The target is a WYL domain-containing protein from Jeotgalibacillus.

Target sequence: MADQTPVEIIYLDRTGTFTRRKIIVYTIAANSIRAYCFTRKSIRTFQIDCILSAAPAKRKNPYLISS

Starting nanobody (the binder), numbered sequentially: QVQLVESGGGSVQAGGSLRLSCAASGNISSIEIIGWFRQAPGKEREGVAALNVALGRAYYADSVKGRFTVSLDNAKNTVYLQMNSLKPEDTALYYCAALEYYSDSDGSNSSLFDYWGQGTQVTVSA

The predicted pose of the binder on its target:
Amino acid sequence: MADQTPVEIIYLDRTGTFTRRKIIVYTIAANSIRAYCFTRKSIRTFQIDCILSAAPAKRKNPYLISS
Amino acid sequence: QVQLVESGGGSVQAGGSLRLSCAASGNISSIEIIGWFRQAPGKEREGVAALNVALGRAYYADSVKGRFTVSLDNAKNTVYLQMNSLKPEDTALYYCAALEYYSDSDGSNSSLFDYWGQGTQVTVSA
């Protein structure tokens, strides 16, 4: 059973826009993944060739840094 | 703290080639991604290419795919952008930028990347 841990990715879309996305991966295919995107609040298809990095999402401790 | 210095810009005729360099210094072990951006007069700054430093994997916007290549020289802490088959539309001020592993920056492009170079001009004449 795949881990449902949220992942943060850095994504470069085809038009040249870099964004940070928080996602939960559902399906991994040859060239794409299907995942829930917290920013879009929907299931999206992300092209693997456009994912620059991925790491488990971590919650910042609110008591250490005001932001 | 990371410093980035671009070089290699210049003027070239359409169809020509240029190689840009992005030399990094300072706490470079904190850098996850080096990005290449460009900005033509009157346009928004756009991402062109990127390199995940640890993986050595390059990524490209559609407008440059197949013409531009990113590479890394670890010994010199320098990322290169090889630009081939240049078109007048490639004329812009080119920047390199760095994104740290534990950056919590938000937004896109200029708001996302932590460190920026000064830019180097590329001019492609018809």

All structures and binding outcomes here are computed predictions, and none comes from an experiment.

The first mutant carries Leu112→Phe in the binder's CDR3, where leucine rests against target Phe18, Thr19 and Arg20. The modelled interaction gets weaker. The ring also reaches target Ile10, and binder Tyr102 meets target Asn61, but the backbone hydrogen bond between binder Asn109 and target Phe18 is lost. The extra bulk may disturb that pairing, and the starting design remains the current lead.

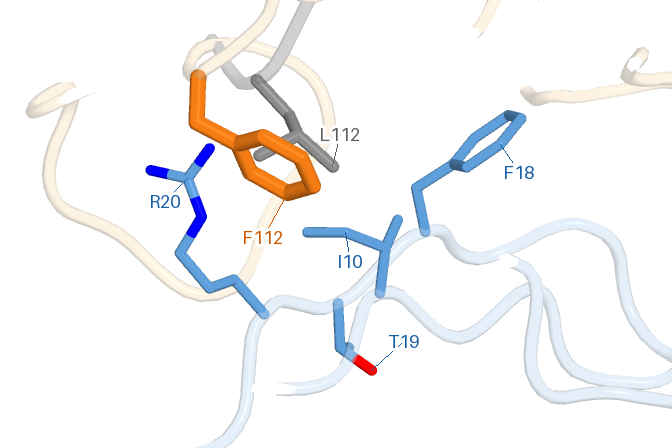
Leu112→Phe, with the old side chain in gray, the new in orange, and target Ile10, Phe18, Thr19 and Arg20 in blue. Throughout, dashed lines are the polar contacts of just the one model drawn; the text goes by what most predictions agree on, which may be fewer bonds.

Phe113→Ile replaces the neighboring CDR3 residue, whose ring lies against target Phe18. The modelled interaction becomes much weaker, and no reliable binding position is found. A shorter, branched side chain probably cannot reproduce the contact between the rings.

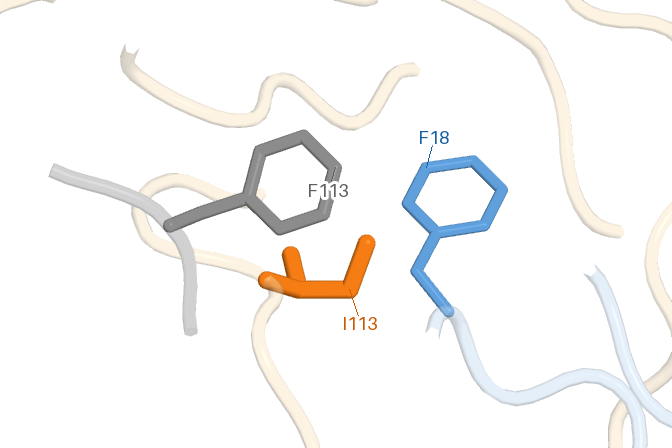
Phe113→Ile with target Phe18.

The next mutant combines Ala50→Leu in CDR2 with Ser105→Arg, Asn109→Pro and Phe113→Trp in CDR3. Binder Ala50 and Phe113 contact target Phe18, Asn109 hydrogen-bonds to its backbone, and the backbone of Ser105 bonds to target Arg20. A far weaker modelled interaction results, with the binder's placement uncertain. Larger side chains may crowd target Phe18, and proline lacks a backbone NH, but these effects cannot be separated.

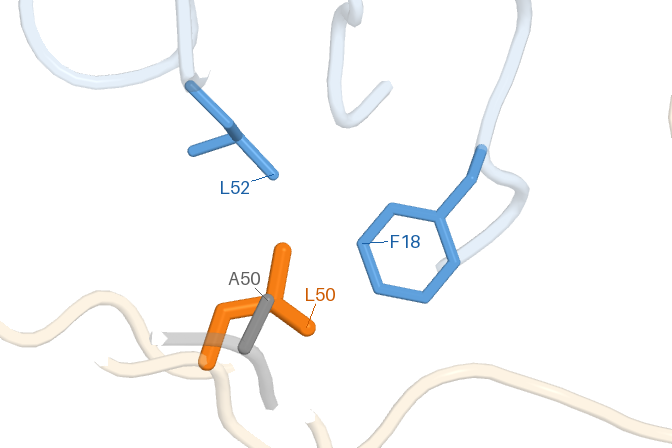
Ala50→Leu with target Phe18 and Leu52.

Arg57→Lys, Asp104→Tyr, Ser105→Glu and Phe113→Ile are made together. In CDR2, Arg57 forms a salt bridge with target Asp49. Binder Asp104 grazes target Arg20 and Lys60, while Ser105 and Phe113 engage target Arg20 and Phe18, respectively. The modelled interaction weakens greatly, and the complex cannot be placed reliably. Phe113→Ile did this alone, so little can be learned about the other mutations.

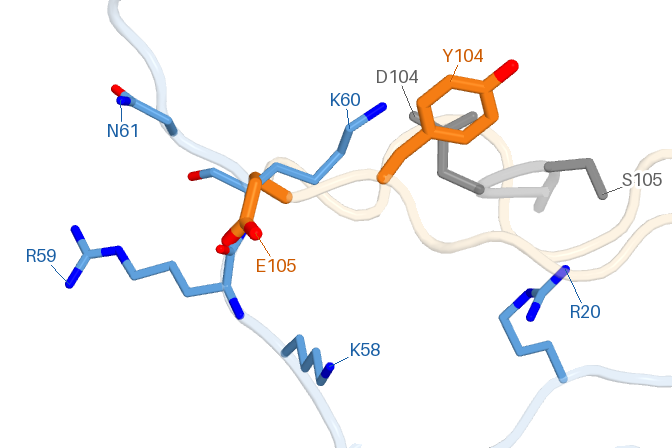
Asp104→Tyr and Ser105→Glu, superposed on the lead's pose, with target Arg20 and Lys58 through Asn61.

Another mutant joins Glu32→Tyr in CDR1 to Ser103→Phe, Gly107→Asp and Asn109→Gly. Binder Glu32 hydrogen-bonds to target Ser53, the Ser103 backbone to target Arg20, and Asn109 to target Phe18, while Gly107 skims target residues 18–20. The modelled interaction is much weaker, without a dependable arrangement of the chains. Losing the asparagine's side-chain bond is one possible cause among several.

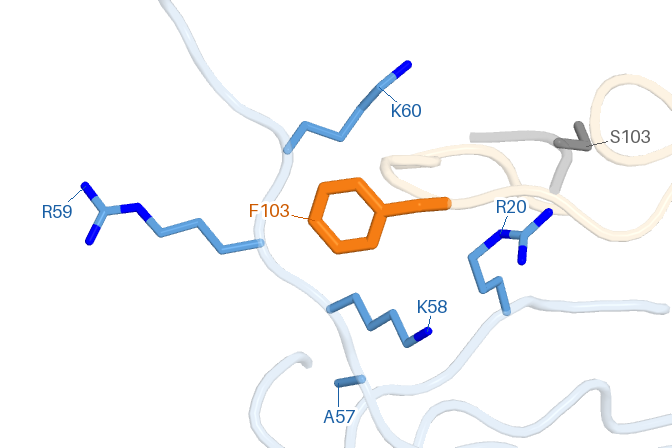
Ser103→Phe, superposed on the lead's pose, with target Arg20 and Ala57 through Lys60.

Asn109→Phe alone alters the binder residue that bonds to the target Phe18 backbone through both its main chain and its side chain. This weakens the modelled interaction sharply and leaves the binding mode unresolved. Phenylalanine has no side-chain amide to offer, suggesting that this edge of the target strand needs a compact polar partner.

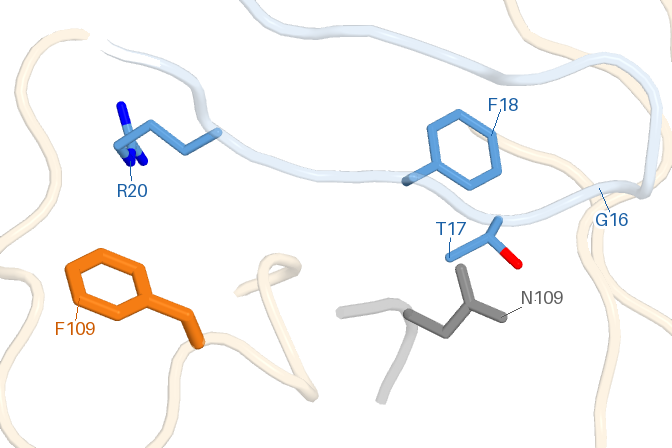
Asn109→Phe, superposed on the lead's pose, with target Gly16, Thr17, Phe18 and Arg20.

Asp104→Thr removes a CDR3 charge that lies in marginal contact with target Arg20 and Lys60. The modelled interaction gets stronger, and this mutant becomes the current lead. Threonine only brushes target Arg20, so the contacts do not explain the gain. Its branched side chain might favor the bound shape of the loop.

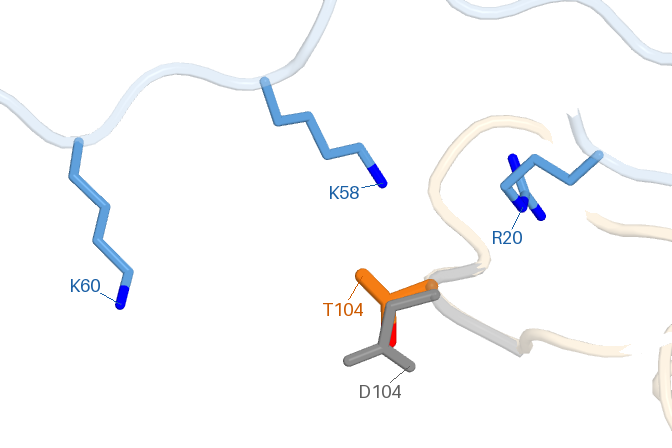
Asp104→Thr with target Arg20, Lys58 and Lys60.

Ile33→Leu reshapes a CDR1 side chain seated against target Ile10 and Leu52. Relative to the current lead, the modelled interaction is weaker. Leucine keeps both partners, and binder Leu112 gains contact with target Ile10. The contacts offer no explanation, though branching close to the backbone may fit this hydrophobic patch better.

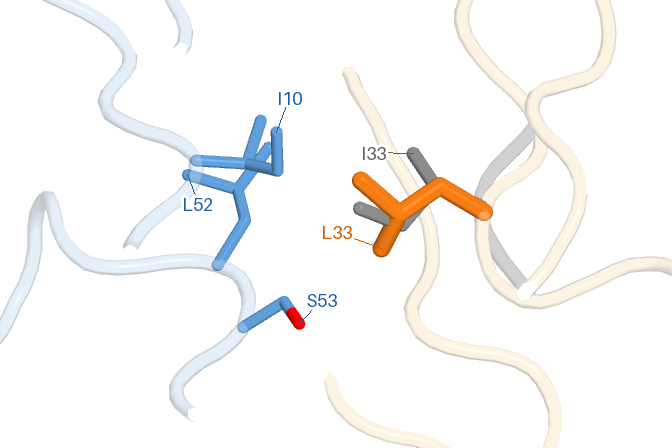
Ile33→Leu with target Ile10, Leu52 and Ser53.

Ser108→His enlarges a CDR3 residue that lightly touches target Thr17, Phe18 and Thr19. The modelled interaction is essentially unchanged, and serine is retained. Histidine settles against target Thr17, a contact that may be too peripheral to matter.

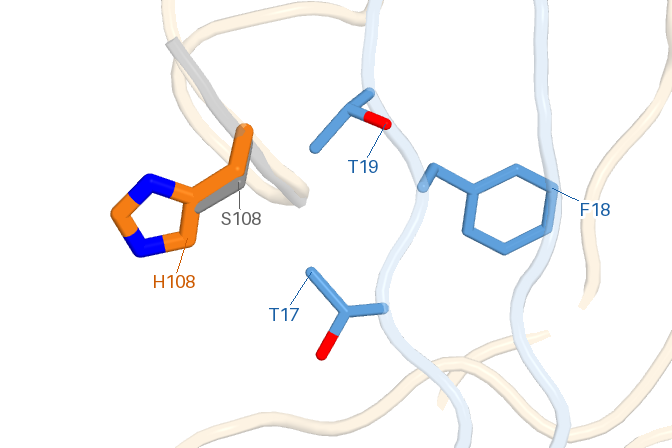
Ser108→His with target Thr17, Phe18 and Thr19.

Tyr102→Gly removes a CDR3 ring that makes only glancing contact with target Lys58. A stronger modelled interaction follows, and the mutation joins Asp104→Thr in the current lead. Glycine has no consistent target partner, but binder Ser105 adds a side-chain hydrogen bond to target Arg20. Greater backbone freedom may let the loop settle around that arginine.

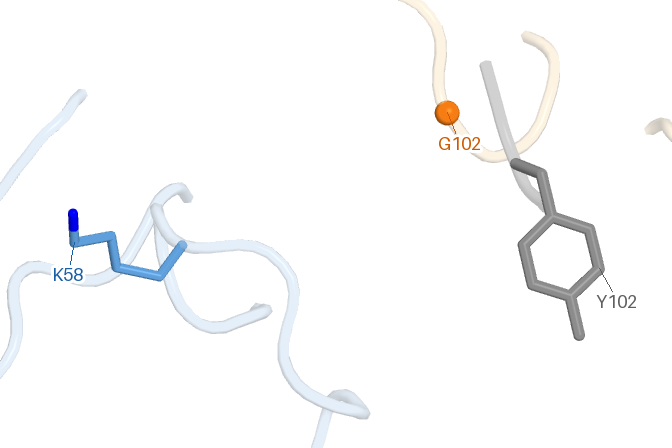
Tyr102→Gly with target Lys58.

Glu32→Thr, Asn52→Tyr, Ser108→Met and Asn109→Gln come next. Binder Glu32 bonds to target Ser53, Asn52 in CDR2 to the target Leu52 backbone, and Asn109 to the target Phe18 backbone, while Ser108 grazes target residues 17–19. The modelled interaction gets far weaker, and no trustworthy complex emerges. Several hydrogen-bonding side chains change length at once, probably spoiling their geometry, but no single mutation can be blamed.

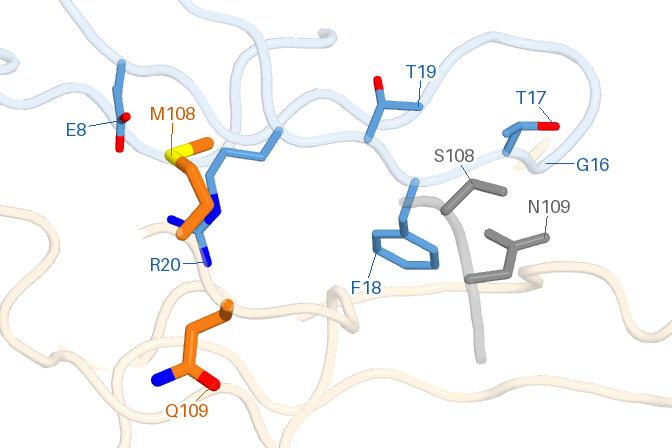
Ser108→Met and Asn109→Gln, superposed on the lead's pose, with target Glu8 and Gly16 through Arg20.

The following mutant has Ala58→Gly and Tyr59→Arg in CDR2, with Ser105→Asn and Ser108→Pro. Binder Ala58 makes no lasting contact, whereas Tyr59 lies against target Asp49, Ile51 and Leu52 and bonds to the Ile51 backbone. Binder Ser105 bonds to target Arg20, and Ser108 skims target residues 17–19. The modelled interaction strengthens, and all four mutations enter the current lead.

Binder Arg59 now bonds to the backbone of target Ile48, Asp49 and Ile51 and lies along residues 49–52. Binder Arg57 engages target Leu52, and the Asp106 backbone pairs with that of target Arg20. Binder Asn105 keeps only the backbone bond to that arginine, while Gly58 and Pro108 add no contacts. Binder Ile33 loses target Ile10, and Leu112 loses target Arg20. Arginine plausibly suits the carbonyls at the end of the target's short helix, although its contribution is not isolated.

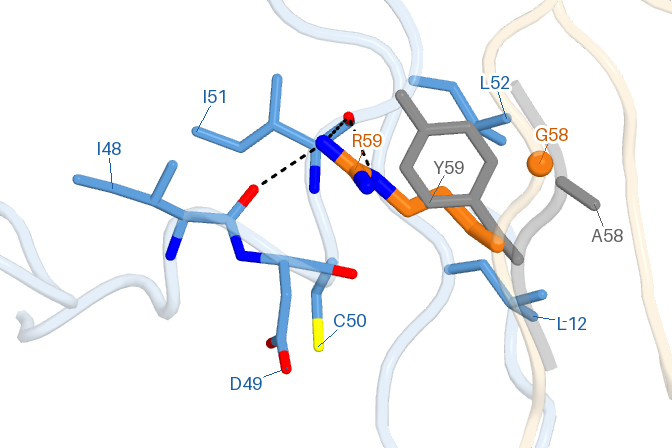
Tyr59→Arg and Ala58→Gly with target Leu12 and Ile48 through Leu52.

Ala50→Tyr, Asn52→Gln, Ser103→Gln and Asp106→Ile are then combined. Binder Ala50 sits against target Phe18 and Leu52, Asn52 bonds to the target Leu52 backbone, and Ser103 and Asp106 bond to target Arg20 through their main chains. Here the modelled interaction is much weaker, and the binder has no convincing position. Tyrosine may not fit the space alanine occupies, though the other mutations could also be responsible.

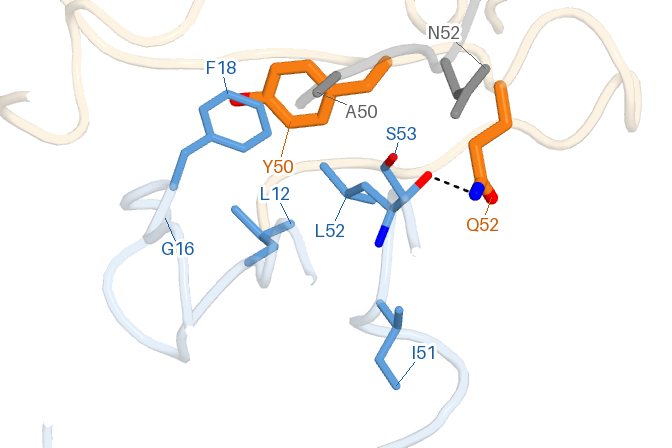
Ala50→Tyr and Asn52→Gln with target Leu12, Gly16, Phe18, Ile51, Leu52 and Ser53.

The next set is Ile33→Val, Leu55→Val, Leu99→Thr and Asn109→Val. Binder Ile33 contacts target Leu52, which Leu55 in CDR2 grazes, and Leu99 in CDR3 meets target Ile10. Binder Asn109 rests on target Thr17 and bonds to Phe18. The modelled interaction weakens substantially. Binder Val33 keeps its contact, Val55 loses touch, Thr99 bonds to target Arg20 instead, and Leu112 regains that arginine. Binder Val109 merely brushes target Phe18, and Ser103 and Asp106 lose their bonds to target Arg20. CDR3 appears to have loosened from the strand, though no one mutation is shown to cause this.

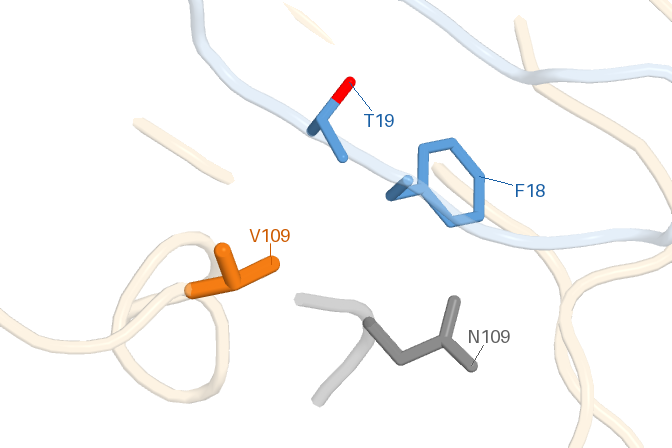
Asn109→Val, with the previous binder superposed on the new pose, beside target Phe18 and Thr19.

Asp106→Phe changes a CDR3 residue whose backbone pairs with that of target Arg20. The modelled interaction stays about as strong, and aspartate is kept. The pairing survives and the ring lies against the arginine, suggesting that this position contributes mainly through its backbone.

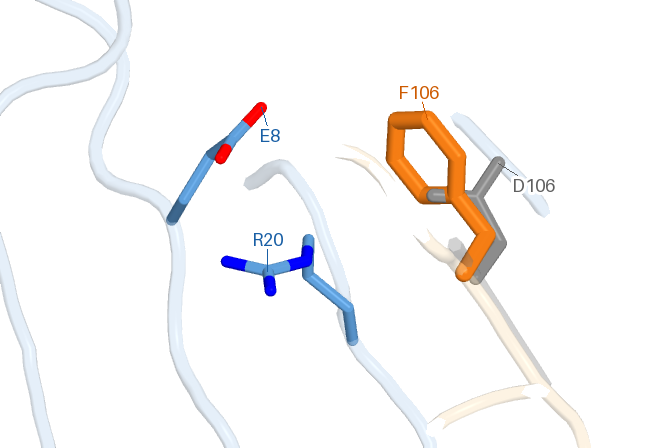
Asp106→Phe with target Glu8 and Arg20.

Ser103→Thr adds a methyl group to a CDR3 residue whose backbone bonds to target Arg20. No appreciable change appears in the modelled interaction, and the current lead stands. Threonine keeps that bond and adds one from its side chain, which may gain little over bonding to water.

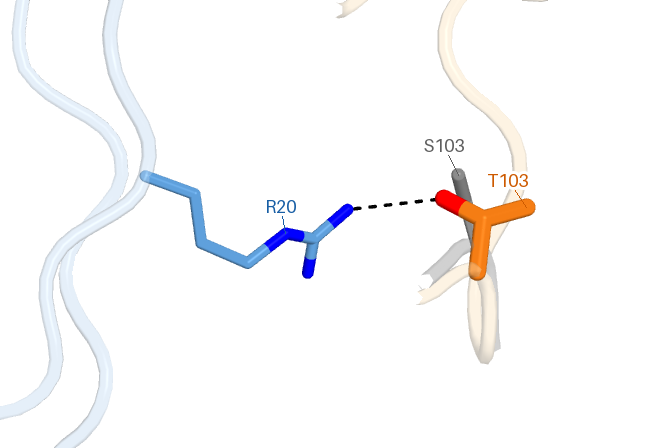
Ser103→Thr with target Arg20.

The best design overall carries Ala58→Gly, Tyr59→Arg, Tyr102→Gly, Asp104→Thr, Ser105→Asn and Ser108→Pro. Its modelled interaction is far stronger than that of the starting nanobody, and its interface is predicted with confidence.

Final sequence: QVQLVESGGGSVQAGGSLRLSCAASGNISSIEIIGWFRQAPGKEREGVAALNVALGRGRYADSVKGRFTVSLDNAKNTVYLQMNSLKPEDTALYYCAALEYGSTNDGPNSSLFDYWGQGTQVTVSA

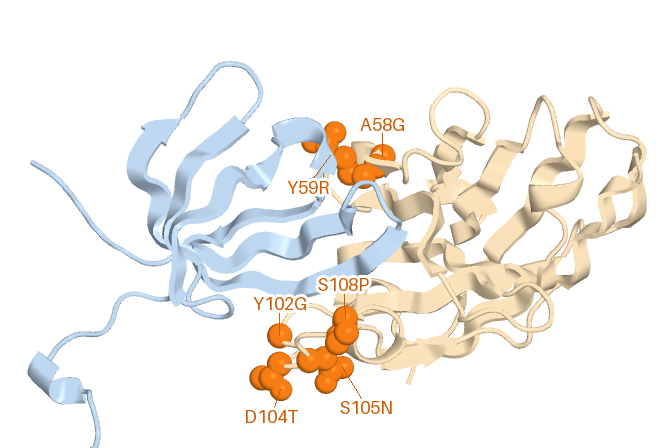
The final complex, with the target in pale blue, the binder in pale orange and the mutated side chains as orange spheres.

The predictions favor a binder that surrounds target Phe18 and hydrogen-bonds along its strand. Asparagine at binder position 109 and phenylalanine at 113 have the clearest support. Nonpolar Phe37, Ala50, Leu99 and Leu112 complete the binder's cover over target Phe18 and Ile10. Binder positions 103, 105 and 106 hold target Arg20 through their backbones, apparently helped by glycine at 102 and threonine at 104. Framework Gly47 and Asp62 add backbone bonds to target Gly16 and Arg14.

Around target residues 48–53, the favored design uses hydrophobic Ile33 against target Leu52, Glu32 to bond to target Ser53, and Asn52, Arg57 and Arg59 to bond to the target backbone, although these polar residues were never varied singly. The predictions argue against replacing binder Asn109 or Phe113, putting phenylalanine at 112 or leucine at 33, and, less certainly, enlarging Ala50. Extra side-chain contacts at binder positions 103, 106 and 108 bring no clear predicted benefit.